# An antibody against a charged face of a bS18 acetyltransferase

The surface covered by this antibody was a lysine-rich loop, the glutamate-bearing helix that follows it, and the neighboring strands. It belonged to the [ribosomal protein bS18]-alanine N-acetyltransferase of Vagococcus, possibly represented here by a single domain.

Target: MIKHKEEYGKEELAQRLWQISQASFDYGSPWNVDQFLADINNPVSHYVLVEKVEKVIGYVVFHQVLDEAEVINIAVLPEFKGKKVAQELLEYGLKEIGENVQQVFLEVRETNDSAKGLYLKVGFEEIGRRKAYYHHPEEDGLVMRWQTN

Starting antibody Fv: VH: EVQLQESGPSLVKPSQTLSLTCSVTGDSITDDFWSWIRKFPGNKLEYMGYISMEGRTEYHPSLKSRISITRDTSKNQHYLQLSSVTTEDTATYYCANDVVYYWGEGTLVTVSA VL: DIVLTQSPATLSVTPGDSVSLSCRASQSIGEDLHWYQQKSHESPRLLIKYASILESGIPSRFSGSGSGTDFTLSINSVETEDFGMYFCQQDYTDLDTFGGGTKLEIK

The two are predicted to dock like this:
Amino acid sequence: MIKHKEEYGKEELAQRLWQISQASFDYGSPWNVDQFLADINNPVSHYVLVEKVEKVIGYVVFHQVLDEAEVINIAVLPEFKGKKVAQELLEYGLKEIGENVQQVFLEVRETNDSAKGLYLKVGFEEIGRRKAYYHHPEEDGLVMRWQTN
Amino acid sequence: EVQLQESGPSLVKPSQTLSLTCSVTGDSITDDFWSWIRKFPGNKLEYMGYISMEGRTEYHPSLKSRISITRDTSKNQHYLQLSSVTTEDTATYYCANDVVYYWGEGTLVTVSA
Amino acid sequence: DIVLTQSPATLSVTPGDSVSLSCRASQSIGEDLHWYQQKSHESPRLLIKYASILESGIPSRFSGSGSGTDFTLSINSVETEDFGMYFCQQDYTDLDTFGGGTKLEIK
């Protein structure tokens, strides 16, 4: 079931998103709990969440500035890991944010073929490359863009 | 507990449309992805396609011209339609949630004149 | 399509033996591989998800390993209830595929 951040206590949600992020990334969560809490309180941040059996299992975060937005973070719990949950988060989120923005951007590791395929399927297109953008390991990043028209 | 039950005719004639129902209890069909999978004689499994939480569908390319997956959220049911069947469509048909924790019991559909 | 090749097709063993079942993908699929058991006249049952994560309620004699293209399901000390078909499945792409299966049978 798709949910939004306003349906939860902010401190409880920040802790839960940290748990999901900690379990999902190879080197742990890029944000700590306080950073999630601060971002939940940020008016430019838009959260789309997937809930199953009354627990959040995945999320996507957009930051909107003027008529543009950026996908900041997306994660799904490993036991629910699958392209389809992430696809649903992105498609729903883009439909919502697209009422207010003309373009949405993201960065992805150049070797992450699974994520690139997902982003292409939901309507992103590759528009550029940033040398040595990622670390641990060092890798180029691809810049992708989604447009409302 | 989530439970899935397939229902529909066990015998279908060639060139007709195979129609099956999956009834789901213990979960809302809008809370997951729901798929159809079939097992041929000889134990080959084929993933036929799915319907998403928001009602979007994706189909196996070999079936795309003759498959339809639909739902009725008020009945908590989703449906498989496969048109223009041949004897090669004889299989046990399963509905499943796409996180792959729950499978229905399966229903054998024989396509025969 | 990502092809999953399972070997051997049939494995005959005595209860108490330890066995390994192989699944090989036609391209790298990371860890997006799952293992199922199917006994006669039953639906498939999930054993291992994401190559190595044991599903809740599955005995600890089952384990999974591998990544990329080569994956293994191991059964330490086979019990009589373990005989049946074993399938691997990938969900790396939007449309899943299954291996051809390995039949584990009593010698």
């Amino acid at each position: 079931m798709i949910k939004h951040k306003e349906e939860y206590g902010k401190e409880e949600l920040a802790q839960r998103l940290w748990q999901i992020s900690q379990a999902s990334f190879d080197y742990g969560s890029p944000w700590n709990v306080d950073q999630f809490l601060a971002d939940i309180n940020n008016p430019v941040s838009h959260y789309v969440l997937v809930e199953k059996v009354e627990k959040v299992i995945g999320y996507v975060v957009f930051h909107q500035v003027l008529d543009e937005a950026e996908v900041i973070n997306i994660a799904v719990l490993p036991e629910f890991k699958g392209k389809k949950v992430a696809q649903e988060l992105l498609e729903y989120g883009l439909k919502e944010i697209g009422e207010n923005v003309q373009q949405v951007f993201l960065e992805v590791r150049e070797t992450n073929d699974s994520a690139k395929g997902l982003y292409l399927k939901v309507g992103f297109e590759e528009i550029g490359r940033r040398k040595a953008y990622y670390h641990h390991p060092e890798e180029d990043g691809l810049v992708m863009r989604w447009q409302t028209n | 507990e989530v439970q899935l039950q397939e229902s529909g005719p066990s015998l279908v004639k060639p060139s007709q449309t195979l129609s099956l129902t999956c009834s789901v209890t213990g979960d809302s069909i809008t809370d997951d992805f729901w798929s159809w999978i079939r097992k041929f004689p000889g134990n080959k499994l084929e993933y036929m396609g799915y319907i998403s939480m928001e009602g979007r569908t994706e189909y196996h390319p070999s079936l795309k011209s003759r498959i339809s997956i639909t739902r009725d959220t008020s009945k908590n049911q989703h449906y498989l339609q496969l048109s223009s069947v041949t004897t090669e469509d004889t299989a046990t048909y399963y509905c499943a949630n796409d996180v792959v924790y729950y499978w229905g019991e399966g229903t054998l559909v024989t396509v025969s004149a | 399509d990502i092809v999953l090749t399972q070997s051997p097709a049939t494995l005959s063993v005595t209860p108490g033996d330890s066995v390994s079942l192989s699944c090989r993908a036609s391209q790298s699929i990371g860890e997006d591989l799952h293992w199922y058991q199917q006994k006669s006249h039953e639906s498939p049952r999930l054993l291992i998800k994401y190559a190595s994560i044991l599903e809740s309620g599955i005995p600890s004699r089952f384990s999974g390993s591998g990544s990329g293209t080569d994956f293994t399901l191991s059964i330490n000390s086979v019990e009589t209830e373990d005989f049946g078909m074993y399938f691997c499945q990938q969900d790396y792409t939007d449309l899943d595929t299954f291996g051809g299966g390995t039949k584990l049978e009593i010698k």

All the structures and binding effects that follow were computed, and none was measured. Antibody residues are marked HC (heavy chain) or LC (light chain), and all others are the target's. Numbering runs sequentially along each chain, without an antibody scheme. Each candidate was built on the best design so far, the baseline, and compared with it.

## Around Lys84 and Glu88

We began with HC Y50N/S52K/D98P. HC Tyr50 lay against Lys84, HC Asp98 formed a salt bridge with the same lysine, and HC Ser52 hydrogen-bonded to Glu88. The predicted effect was strongly unfavorable for binding. No reliable complex emerged, perhaps because Lys84 had lost both an aromatic wall and a countercharge.

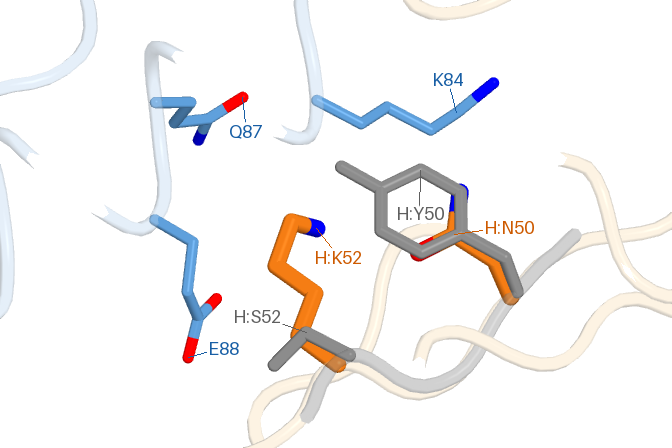
HC Y50N/S52K overlaid on the baseline pose near Lys84, Gln87 and Glu88, with old side chains gray, new ones orange and target residues blue. These views use one predicted model apiece and draw its polar contacts as dashes; the text counts only contacts that most of the models share.

In HC D31Y/R56N, the outgoing HC Asp31 hydrogen-bonded to the Met1 backbone, while HC Arg56 made salt bridges with Glu88 and Glu91. The binding outlook was likely very negative. The antibody could not be placed with confidence. Neutral replacements would forfeit the arginine's charge pairing and probably the aspartate's hydrogen bond.

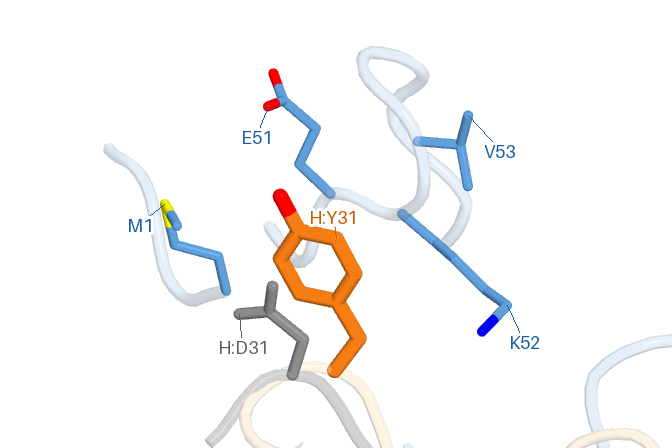
HC D31Y beside Met1, Glu51 and Lys52.

Next came HC E54S with LC D94S. HC Glu54 touched Tyr92 and bonded to Glu88 through its backbone, with the two carboxylates close together. LC Asp94 paired with Lys121. These substitutions left the antibody a stronger predicted binder, and this became the baseline. HC Ser54 kept the backbone bond and Tyr92 contact while adding a hydrogen bond to Glu88. LC Ser94 hydrogen-bonded to Lys121 and, through its backbone, to Lys84. Trading repulsion for a hydrogen bond plausibly helped, though the serines were not tested separately.

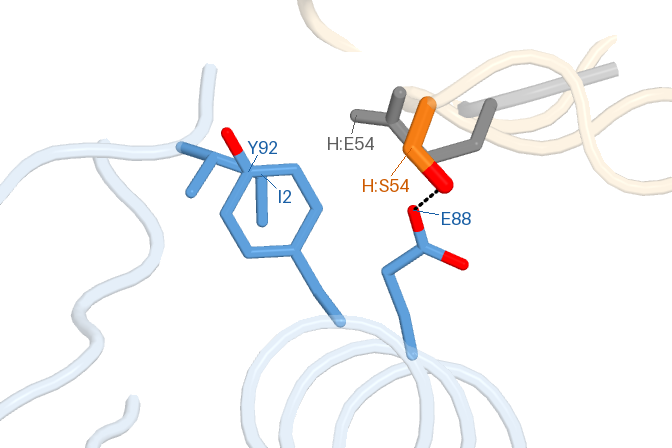
HC E54S among Ile2, Glu88 and Tyr92.

## The Lys121 flank and the N-terminus

HC E58P with LC Y92K replaced a glutamate that paired with Lys121 in the new baseline and a tyrosine that grazed Lys83 and Ser114. The computed effect was unfavorable for binding. HC Pro58 made no lasting contact, and LC Lys92 brought positive charge near Lys83. HC Tyr47 also lost its hydrogen bond to Lys84, and HC Arg56 its contact with Gln87. Both substitutions probably worsened the charge match with this basic flank.

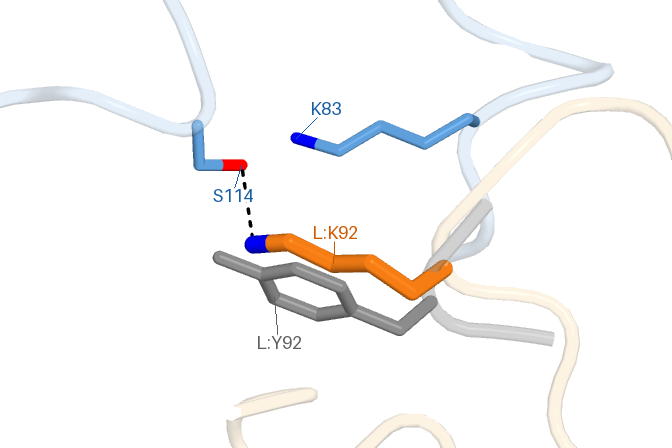
LC Y92K near Lys83 and Ser114.

HC S54K with LC Y92D/S94Y changed that same tyrosine, along with the serines bonded to Glu88 and to Lys84 and Lys121. The predicted binding outlook was sharply negative. The modelling settled on no convincing arrangement. Lysine might seem a natural partner for Glu88, but large side chains may not have fitted where the serines sat.

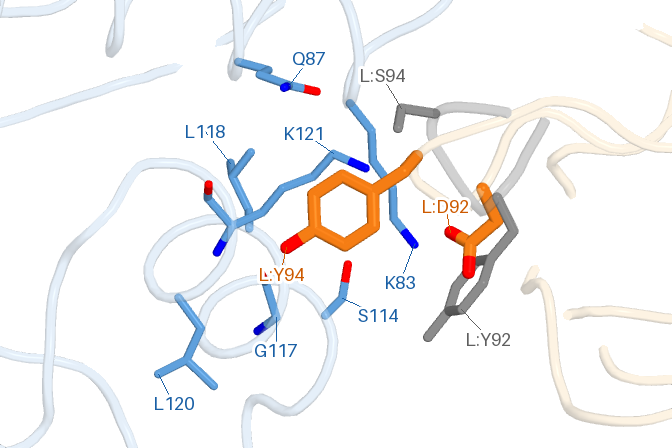
LC Y92D/S94Y overlaid on the baseline pose near Lys83, Gln87, Ser114 and Lys121.

HC D31Y returned, now with LC Q89R. HC Asp31 rested against Met1 and made a backbone hydrogen bond to Lys52, whereas LC Gln89 had no persistent target contact. The pair left the antibody a much weaker predicted binder, with no dependable pose. Tyrosine was a suspect shared with an earlier candidate, but adding arginine to a binder facing so many lysines could also have hurt.

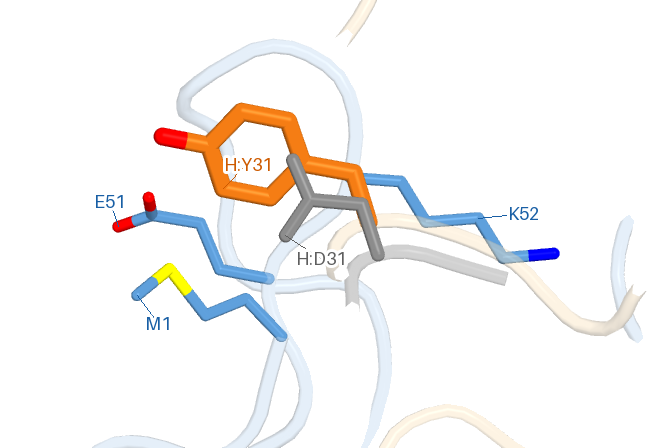
HC D31Y next to Met1, Glu51 and Lys52.

## The acidic helix and the Phe80 patch

HC S54T/R56L altered the serine bonded to Glu88 and the arginine that lay along Gln87 and paired with Glu88 and Glu91. The modelled effect was unfavorable for binding. HC Thr54 preserved the serine's hydrogen bonds, but HC Leu56 only brushed Glu91. The missing salt bridges were the likelier cause, since leucine offers nothing to a carboxylate.

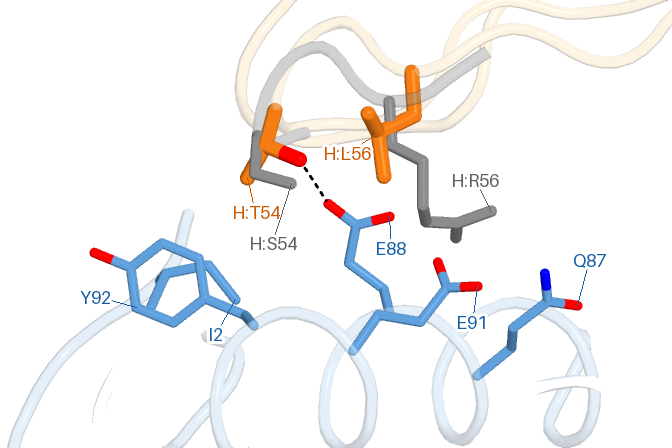
HC S54T/R56L facing Gln87, Glu88, Glu91 and Tyr92.

HC S54D/R56N/D98W changed those same helix contacts, plus the aspartate paired with Lys84. The binding outlook was likely far poorer. No trustworthy complex was obtained. Presumably an acid was again crowding Glu88, while both the helix and Lys84 lost charged partners.

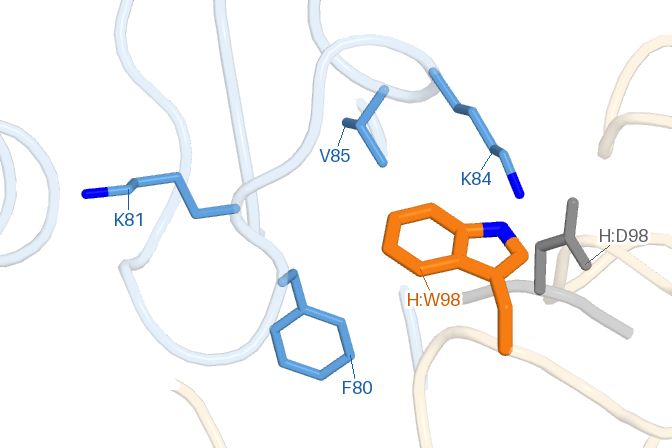
HC D98W near Phe80, Lys81, Lys84 and Val85.

Then came HC V99L with LC D91T. HC Val99 sat against Phe80, and LC Asp91 only skimmed Lys81. This left the antibody a much stronger predicted binder, and both substitutions were carried forward. HC Leu99 reached Lys52 as well as Phe80, while LC Thr91 lightly touched Gly82 and Lys83. HC Met53 gained a backbone bond to Glu88, although HC Arg56 lost its bridge to Glu91. Leucine's extra reach may have filled the space between the aromatic ring and the lysine's hydrocarbon stem, but threonine could share the credit.

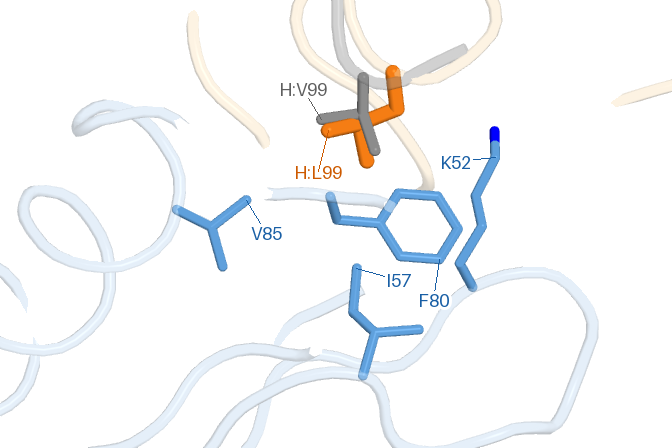
HC V99L among Lys52, Ile57, Phe80 and Val85.

## Along the loop, strands and helix

HC S52F/V100F with LC Y50W introduced larger aromatics. HC Ser52 bonded to Glu88, HC Val100 grazed Lys52, and LC Tyr50 lay across Glu79 and Lys81, hydrogen-bonding to their backbone. The predicted effect was heavily unfavorable for binding. The placement became uncertain, possibly through crowding and the loss of hydroxyl groups suited to these polar partners.

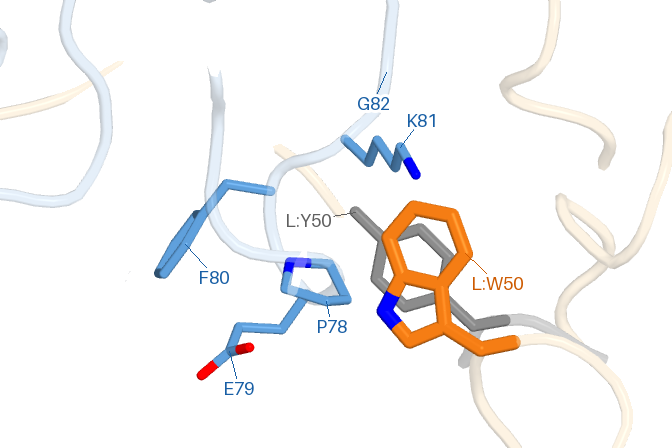
LC Y50W along the loop from Pro78 to Gly82.

HC D31E/S52Y lengthened the aspartate bonded to Met1 and Lys52 and enlarged the serine bonded to Glu88. The computed binding outlook was decidedly negative. Again there was no credible pose. Lysine, phenylalanine and tyrosine at HC 52 had now all accompanied this result, suggesting limited room there, although none was tried alone.

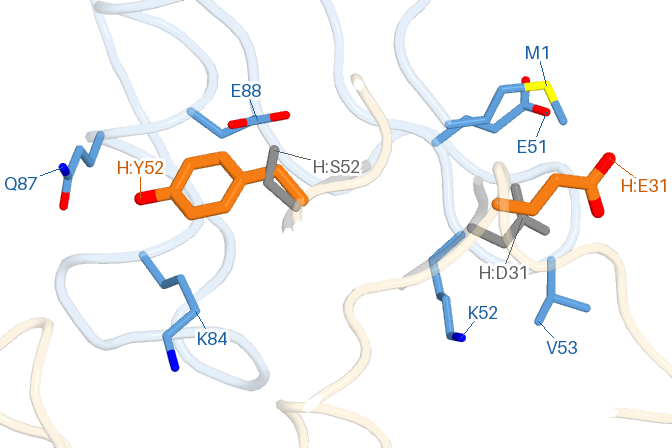
HC D31E/S52Y overlaid on the baseline pose near Met1, Lys52, Lys84 and Glu88.

In HC S28Y/R56H/D98E, the original serine scarcely reached Met1, the arginine paired with Glu88, and the aspartate paired with Lys84. The substitutions left the antibody a weaker predicted binder. HC Glu98 retained the salt bridge, but HC His56 merely brushed Glu91, and HC Tyr28 found no stable partner. HC Met53 lost its hold on Met1 and Glu88, and LC Tyr50 its bond to Glu79. Histidine, shorter and mostly uncharged, was probably a poor stand-in for arginine.

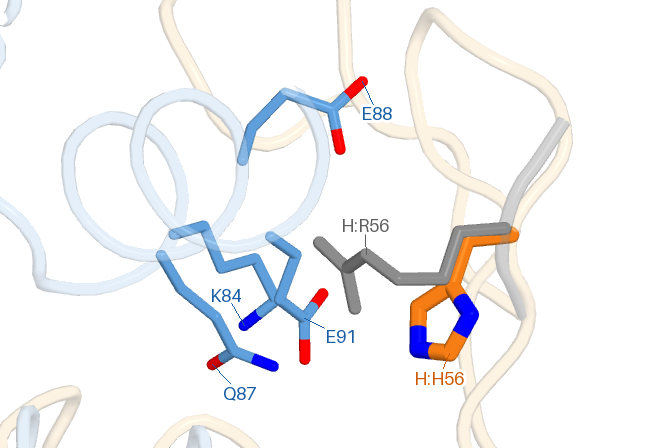
HC R56H near Lys84, Gln87, Glu88 and Glu91.

HC D27E/S54Q/L99I changed an aspartate paired with Lys52, the serine bonded to Glu88, and the leucine against Lys52 and Phe80. The modelled effect was markedly unfavorable for binding. HC Glu27 kept its bridge. HC Gln54 reached Ile2 but kept only the backbone hydrogen bond to Glu88, and HC Ile99 had no consistent contact. HC Arg56 regained its Glu91 bridge, while HC Asp31 and HC Met53 lost interactions with Met1. Shape seemed to matter at HC 99 beyond hydrophobicity, though valine had reached Phe80, so early branching alone could not explain the lost contact.

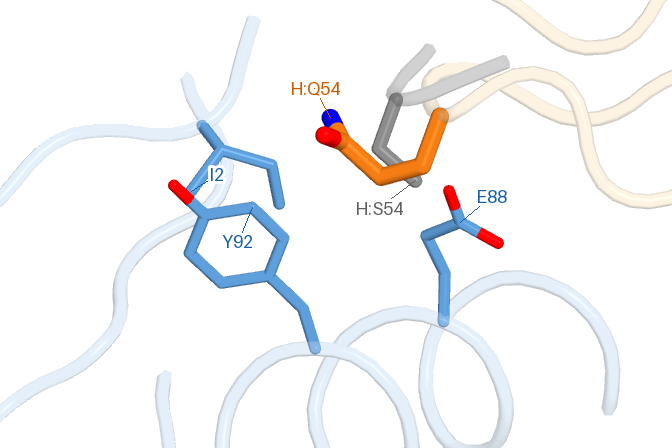
HC S54Q among Ile2, Glu88 and Tyr92.

## Lys81, Lys83 and the adjoining helix

HC V100N with LC E31D/D32V involved residues at the rim. HC Val100 grazed Lys52, LC Glu31 had no regular contact, and LC Asp32 skimmed Lys81 and Gly82. The binding outlook was likely positive, and the candidate became the baseline. LC Asp31 formed a salt bridge with Lys81, while HC Asn100 and LC Val32 stayed as marginal as their predecessors. Lys83 gained a backbone bond from HC Asp98 and packing from HC Leu99 and HC Tyr101. A better-placed acid and closer seating against the loop may both have contributed.

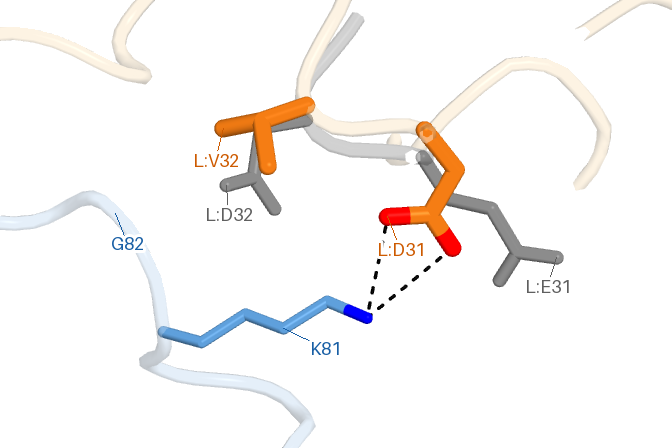
LC E31D/D32V beside Lys81 and Gly82.

HC S54L/R56K/Y101F replaced the serine and arginine engaging Glu88 and the tyrosine against Lys83. It left the antibody a far weaker predicted binder. HC Phe101 still met Lys83. HC Leu54 packed against Ile2, Glu88 and Tyr92 but could hydrogen-bond only through its backbone, and HC Lys56 paired with Glu91 instead of Glu88. HC Thr30 also lost a backbone bond to Met1. Extra packing apparently could not replace the polar side chains around Glu88.

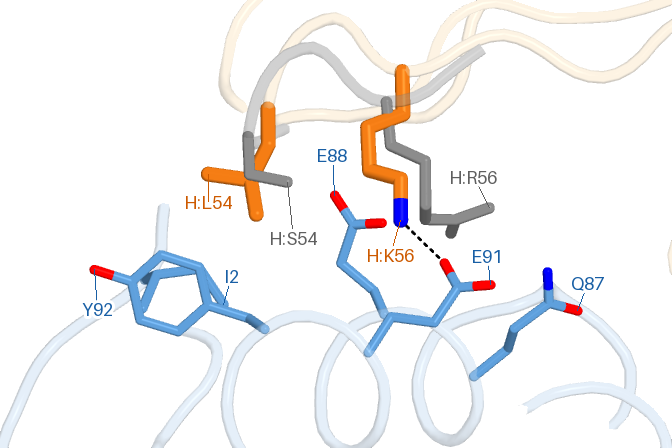
HC S54L/R56K facing Ile2, Gln87, Glu88, Glu91 and Tyr92.

## The interface as a whole

The best design carried HC E54S/V99L/V100N and LC E31D/D32V/D91T/D94S. Its interface was confidently modelled, and its predicted binding was far better than that of the starting antibody.

Final design: VH: EVQLQESGPSLVKPSQTLSLTCSVTGDSITDDFWSWIRKFPGNKLEYMGYISMSGRTEYHPSLKSRISITRDTSKNQHYLQLSSVTTEDTATYYCANDLNYYWGEGTLVTVSA VL: DIVLTQSPATLSVTPGDSVSLSCRASQSIGDVLHWYQQKSHESPRLLIKYASILESGIPSRFSGSGSGTDFTLSINSVETEDFGMYFCQQTYTSLDTFGGGTKLEIK

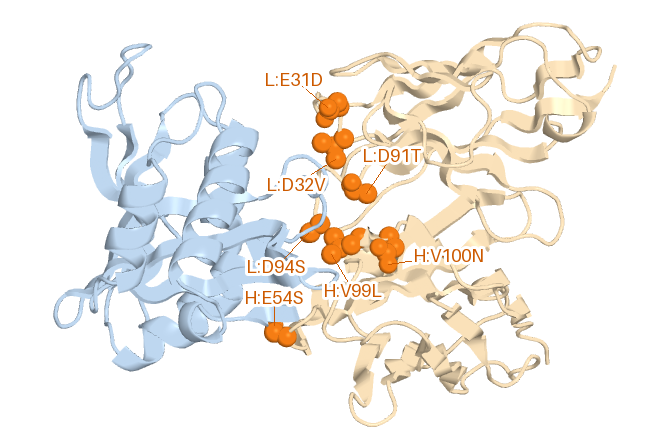
The final complex, with the target pale blue, the antibody pale orange and the substituted side chains as orange spheres.

Because substitutions always came in groups, the preferences at single positions remained inferences. At Glu88, the predictions favored small hydroxyl side chains at HC 52 and HC 54, with arginine at HC 56. Around Lys84 they favored keeping HC Asp98 and LC Asp96 as countercharges, flanked by HC Phe33, HC Tyr47 and HC Tyr50.

The other lysines were served by HC Asp27 and HC Asp32 at Lys52, LC Asp31 at Lys81, and HC Glu58 and LC Ser94 at Lys121. HC Asp31 held the backbone of Met1, and LC Tyr50 and LC Thr91 that of the loop. For nonpolar packing, the predictions favored leucine at HC 99 against Phe80, with HC Met53 retained against Met1, Ile2 and Val50.

They argued against bulk at HC 31, HC 52 and HC 54, an acid beside Glu88, positive charge near Lys83, and any tested replacement of HC Arg56. Overall, they favored placing each charge where it could reach a partner and keeping side chains small where the helix came close.